Scientist: The target is a WYL domain-containing protein from an unclassified Nitrospirota bacterium, possibly just one domain of it, and the binder is a nanobody. Both are numbered sequentially, without an antibody scheme.

Target: MNQRILVSIAYIACRLIAGKKITSLYDTAEAMEIDVKQILDAEFIREFDETHKAGHTKGRMYEYKTSTGHPIEIFIDKRNFILHIKDSAAYFIGNVHKNNICFYNHKEASHFNYEIKAWSGESDKTTAPRFAPALSPNAGLF

Starting nanobody: QVQLQESGGGLVQAGGSLRLSCAASGSIKSSSSMGWYRQAPGKQREFVAISYERITVYAGSVKGRFTISRDNAKNTVYLQMNSLEPEDTAVYYCNVLNNYRQYWGQGTQVTVSA

What is the site like?

Colleague: It is mostly strands, where the target's F75, I82, Y91, I93 and Y104 lie among polar residues such as D77, N80 and N95. Loops add H106 and the terminal F142. All structures and outcomes here are computed, and none is backed by experiment.

Scientist: Starting in the binder's CDR2, what affinity change is expected from R54I+I55Y?

Colleague: A large decrease, with no reliable pose. In the starting design, R54 rests on the target's D77, while I55 nestles among F75, D77, N80, F81 and I82. Tyrosine may crowd that space, but either change could be responsible.

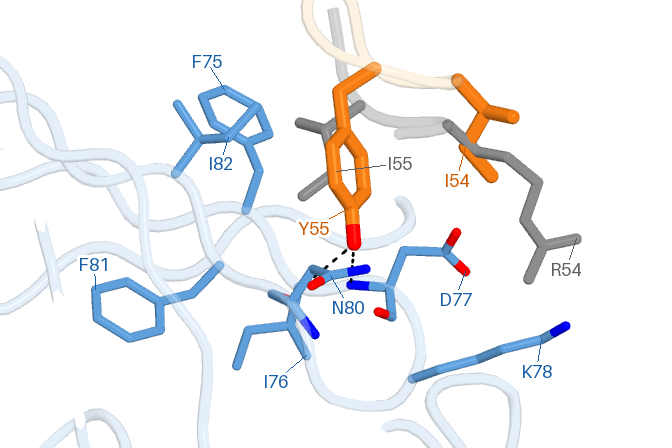
R54I+I55Y near the target's F75, D77 and I82, with old side chains gray, new ones orange and target residues blue. Throughout, dashed lines are the polar contacts of just the one model drawn; some don't hold up in repeat predictions, and the text doesn't count them.

Scientist: Does K29Y, in CDR1, impair binding?

Colleague: No, predicted binding is intact. K29 lies against the target's F142 and hydrogen-bonds to its backbone, whereas tyrosine only grazes it. A new backbone bond from the binder's N99 to F142 may compensate. The starting design remains the current lead.

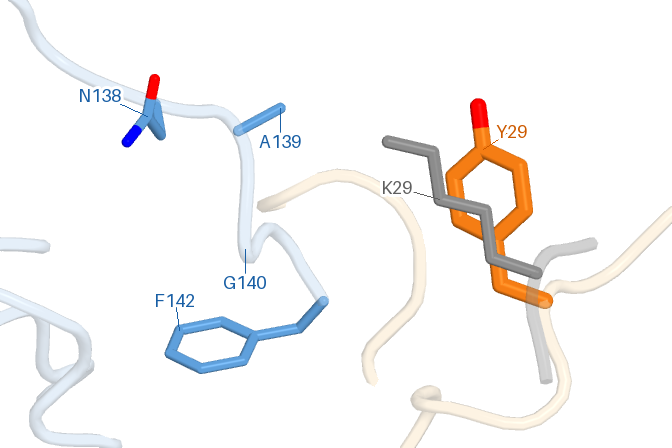
K29Y near the target's G140 and F142.

Scientist: Would it bind better or worse after Y52F, in CDR2?

Colleague: Worse, the predictions say, and its placement becomes uncertain. Y52 contacts the target's N80, I82, I93, G94 and F142 and hydrogen-bonds to N95. Phenylalanine lacks only the hydroxyl, so that group probably helps anchor the ring.

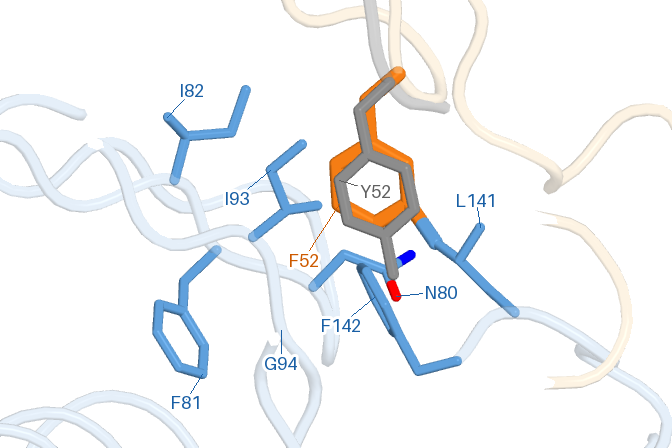
Y52F near the target's N80, I82 and I93.

Scientist: Does R54Y alone give the target a stronger partner?

Colleague: No, a much weaker one is predicted, without a dependable pose. Arginine's positive charge near the target's K78 is gone, but so is its pairing with D77. A bulky ring may fit that charged edge poorly.

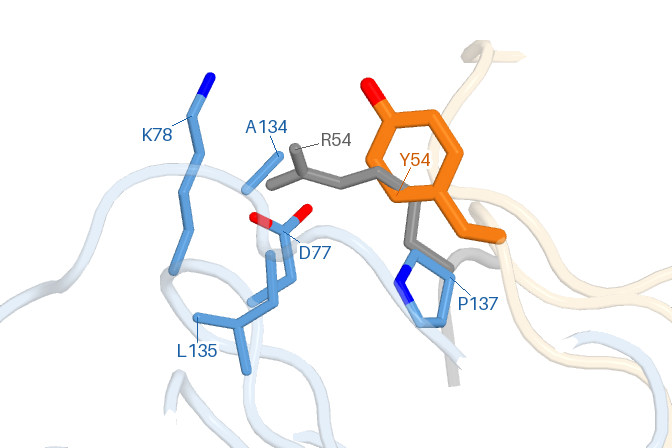
R54Y near the target's D77 and K78.

Scientist: Is binding diminished with I55F+L97F?

Colleague: Yes, in the prediction, which settles on no pose. I55 sits against the target's F75 and I82, and L97, in CDR3, against Y104 and F142. Both stay hydrophobic but grow, so crowding at either is plausible.

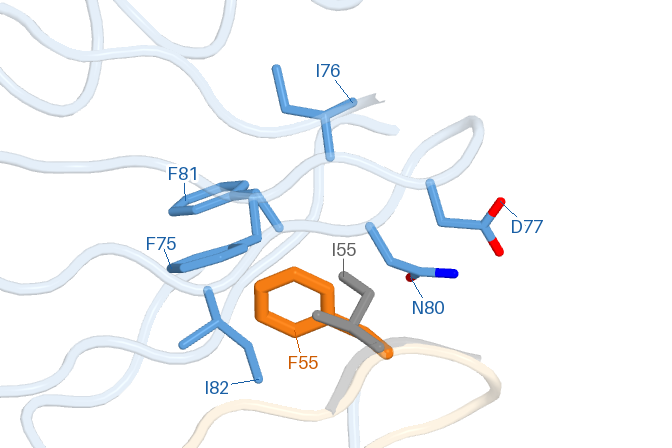
I55F near the target's F75 and I82, with the variant laid onto the earlier design's pose.

Scientist: What is the expected effect of N98Q, in CDR3?

Colleague: An increase in predicted affinity, making it the current lead. Both residues merely brush the target's F142. The binder's Y52 gains a hydrogen bond to N80 and its Y100 loses one to P137's backbone, but these contacts don't clearly explain the gain.

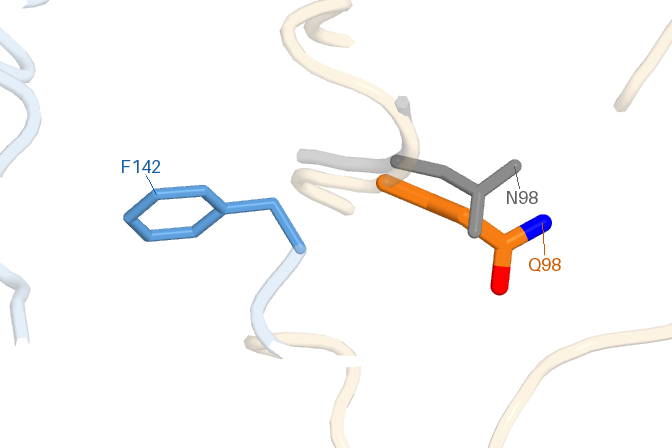
N98Q near the target's F142.

Scientist: Does Y100P, further along CDR3, impair binding?

Colleague: Yes, severely, according to the prediction, and no credible pose remains. Y100 leans on the target's H111 and F142. Proline offers less reach, lacks a backbone NH and could distort the loop.

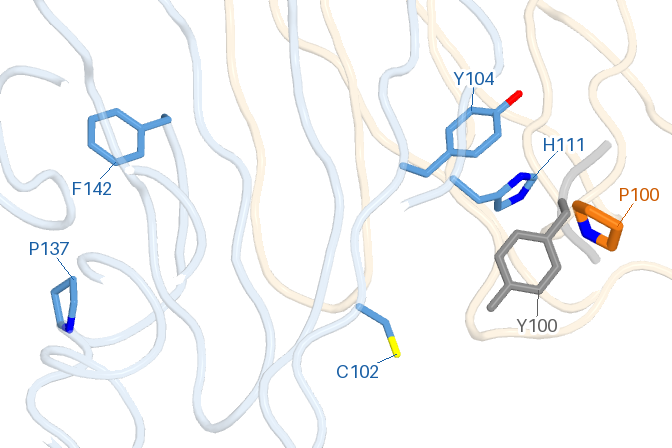
Y100P near the target's H111 and F142.

Scientist: Better or worse after Y52N?

Colleague: Far worse in predicted binding, with the pose unresolved. In the current lead, Y52 hydrogen-bonds to the target's N80 and covers I82 and I93. Asparagine can form hydrogen bonds, but probably lacks the reach and hydrophobic surface needed here.

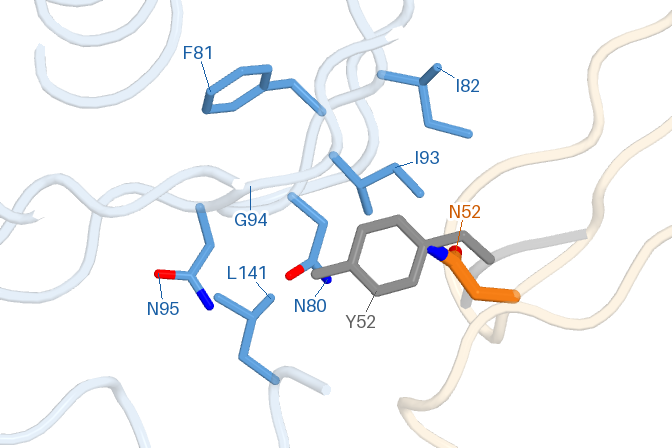
Y52N near the target's N80, I82 and I93, with the variant laid onto the earlier design's pose.

Scientist: Does S33A+Y100L make a stronger partner?

Colleague: Yes, a stronger one is predicted, and it becomes the current lead. In CDR1, S33 hardly reaches the target's I93, while the nonpolar alanine settles against it. L100 keeps the H111 and F142 contacts and adds a backbone bond with F142. The binder's Y52 also gains a bond to G94's backbone. This step cannot separate the two contributions.

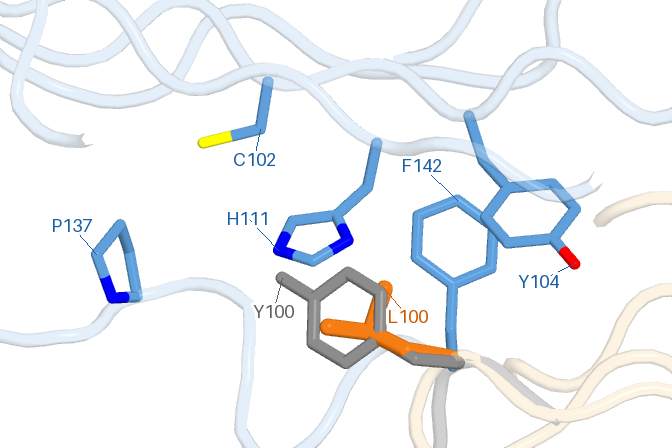
Y100L near the target's H111 and F142.

Scientist: Is binding diminished with Y52L?

Colleague: Yes, predicted binding falls. Leucine still meets the target's N80 and I82, but loses I93, F142 and the hydrogen bonds to N80 and G94. The binder's A33 also leaves I93. Taken together, the substitutions at 52 suggest that both ring and hydroxyl matter.

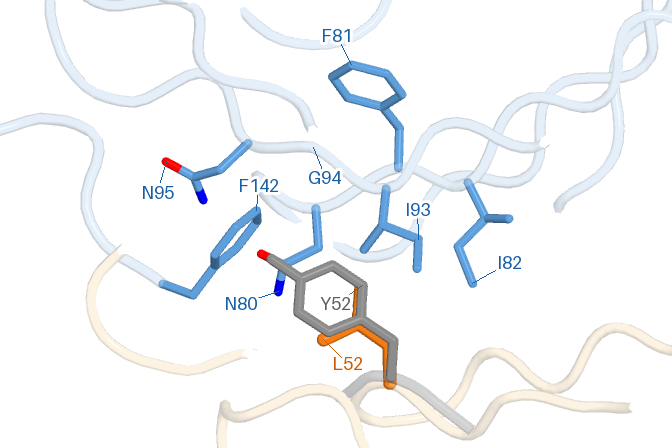
Y52L near the target's N80, I82 and I93.

Scientist: What affinity change is expected from L100M+Q102Y, both in CDR3?

Colleague: A large decrease, and no trustworthy pose. L100 holds the target's H111 and F142, while Q102 packs and hydrogen-bonds with Y104 and H106. Methionine's flexibility or tyrosine's bulk could disturb that fit.

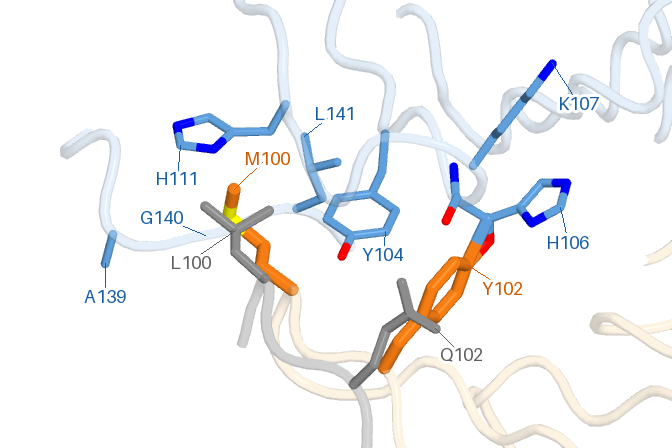
L100M+Q102Y near the target's Y104, H106 and H111.

Scientist: Does S31G+R54N impair binding?

Colleague: No, it is predicted to stay about level, so the current lead stands. CDR1 position 31 only skims the target's tail either way. N54 keeps the D77 contact, adds a hydrogen bond and removes the like charge near K78, though the binder's A33 loses I93. Position 54 apparently needs no positive charge if it can still partner D77.

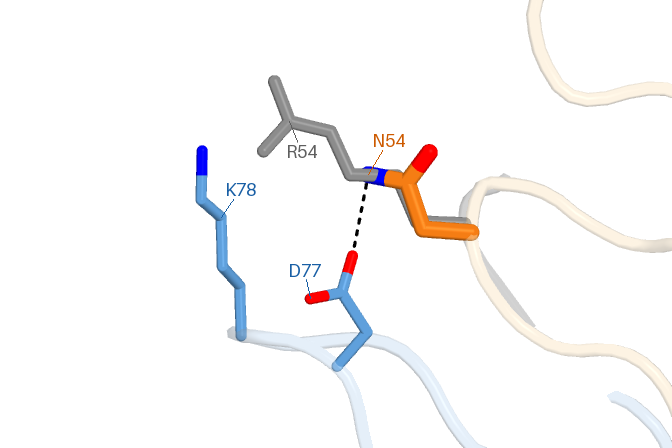
R54N near the target's D77 and K78.

Scientist: Better or worse after N99W, in CDR3?

Colleague: Much worse, as modelled, with no clear placement. N99 bonds backbone to backbone with the target's F142. Tryptophan has the same backbone atoms, so perhaps it disfavors the loop shape that presents them.

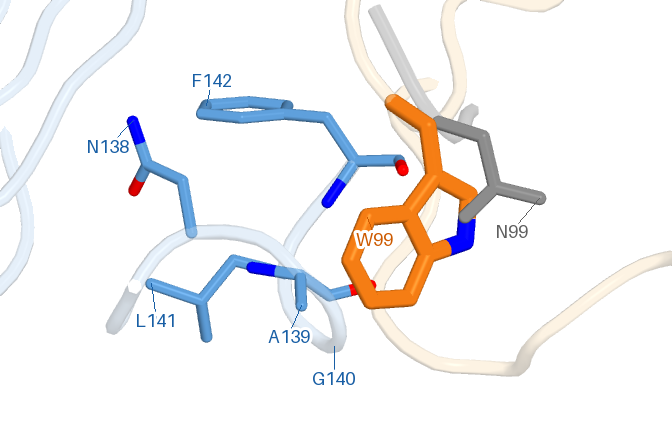
N99W near the target's L141 and F142, with the variant laid onto the earlier design's pose.

Scientist: Does I50T+N99L make a stronger partner?

Colleague: No, a far weaker one in the prediction. I50, in CDR2, presses on the target's I93, which the smaller, more polar threonine scarcely reaches. L99 bonds to the backbone of G140 and L141 instead of F142. The A33 contact with I93 and the Y52 bond to G94 also disappear. Either change could be the cause.

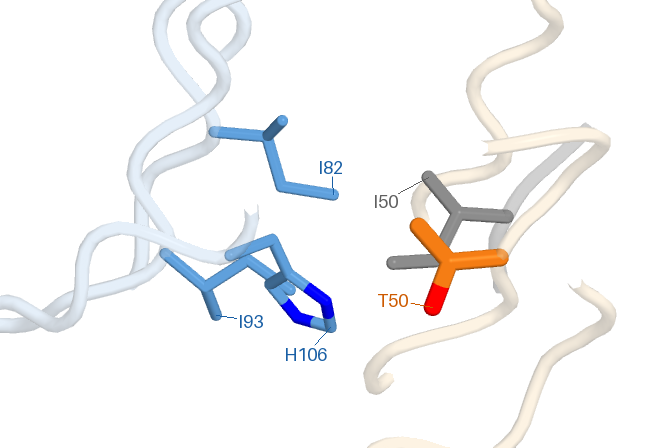
I50T near the target's I82, I93 and H106.

Scientist: Is binding diminished with E53Q+L97M?

Colleague: Yes, predicted binding drops sharply and the pose is indeterminate. E53, in CDR2, touches the target's N80, and L97 fits among I93, Y104 and F142. Leucine's branched shape may matter there, but neither change is tried alone.

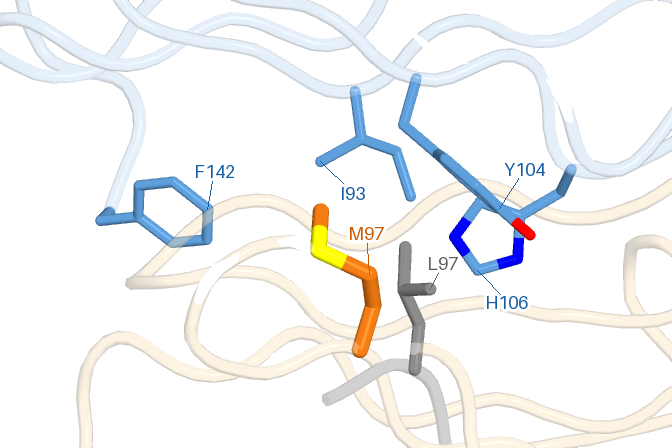
L97M near the target's I93, Y104 and F142.

Scientist: What is expected from K29T+Q98V?

Colleague: A large decrease in predicted affinity, again without a firm pose. In the current lead, K29 has no consistent target contact and Q98 only brushes F142, so contacts don't explain it. Both replacements branch near the backbone and might reshape their loops.

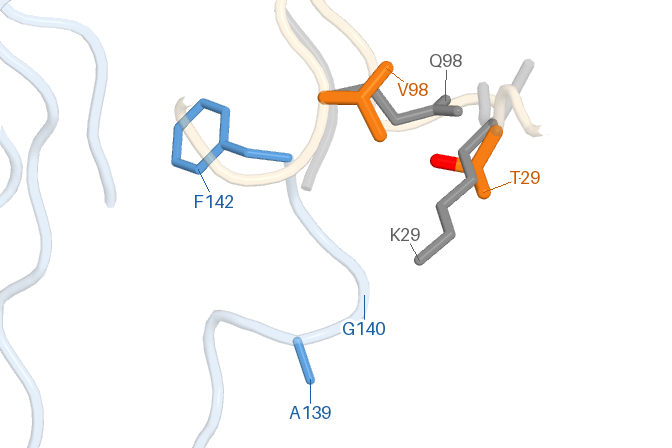
K29T+Q98V near the target's G140 and F142, with the variant laid onto the earlier design's pose.

Scientist: Does E53F+Q102L impair binding?

Colleague: No, it improves predicted binding and becomes the current lead. F53 keeps the contact with the target's N80. L102 gives up glutamine's hydrogen bonds but still lies against Y104 and H106, whose rings suit a nonpolar neighbor. The binder's Y52 also reaches F81, and R54 gains a backbone bond to D77. The credit belongs to the pair.

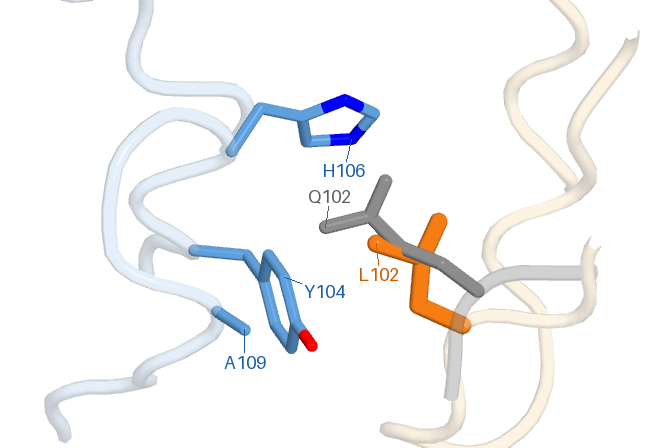
Q102L near the target's Y104 and H106.

Scientist: Which design is best overall?

Colleague: That one, carrying S33A+E53F+N98Q+Y100L+Q102L. Its modelled interface is confident, and it is predicted to bind far better than the starting design.

Final nanobody: QVQLQESGGGLVQAGGSLRLSCAASGSIKSSSAMGWYRQAPGKQREFVAISYFRITVYAGSVKGRFTISRDNAKNTVYLQMNSLEPEDTAVYYCNVLQNLRLYWGQGTQVTVSA

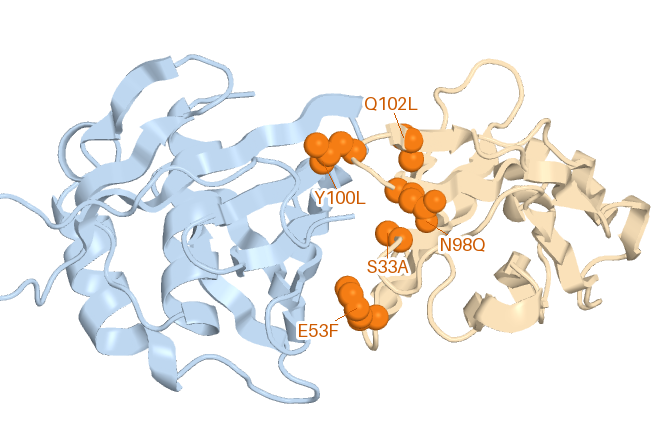
The final complex, with the target pale blue, the binder pale orange and side chains that differ from the start as orange spheres.

Scientist: So what does this target want from a binder?

Colleague: The predictions favor close hydrophobic packing with a few polar anchors. The binder's Y52 has the clearest support, with its ring over I82 and I93 and its hydroxyl available for bonding. A33 and I50 also cover the target's I93, I55 and V57 cover F75 and I82, and the framework's Y37 and F47 meet H106 and Y91.

In CDR3, they favor leucines at 97, 100 and 102 against the target's Y104, H106, H111 and F142, with glutamine at 98 and N99 bonding to F142's backbone. In CDR2, phenylalanine fits at 53, and 54 appears to suit a polar partner for D77.

They argue against replacing Y52, and against tyrosine at 54, tryptophan at 99 or proline at 100. Aromatics at 55, 97 or 102, methionine at 97 or 100, and threonine at 50 also look unfavorable, though that evidence comes only from paired changes.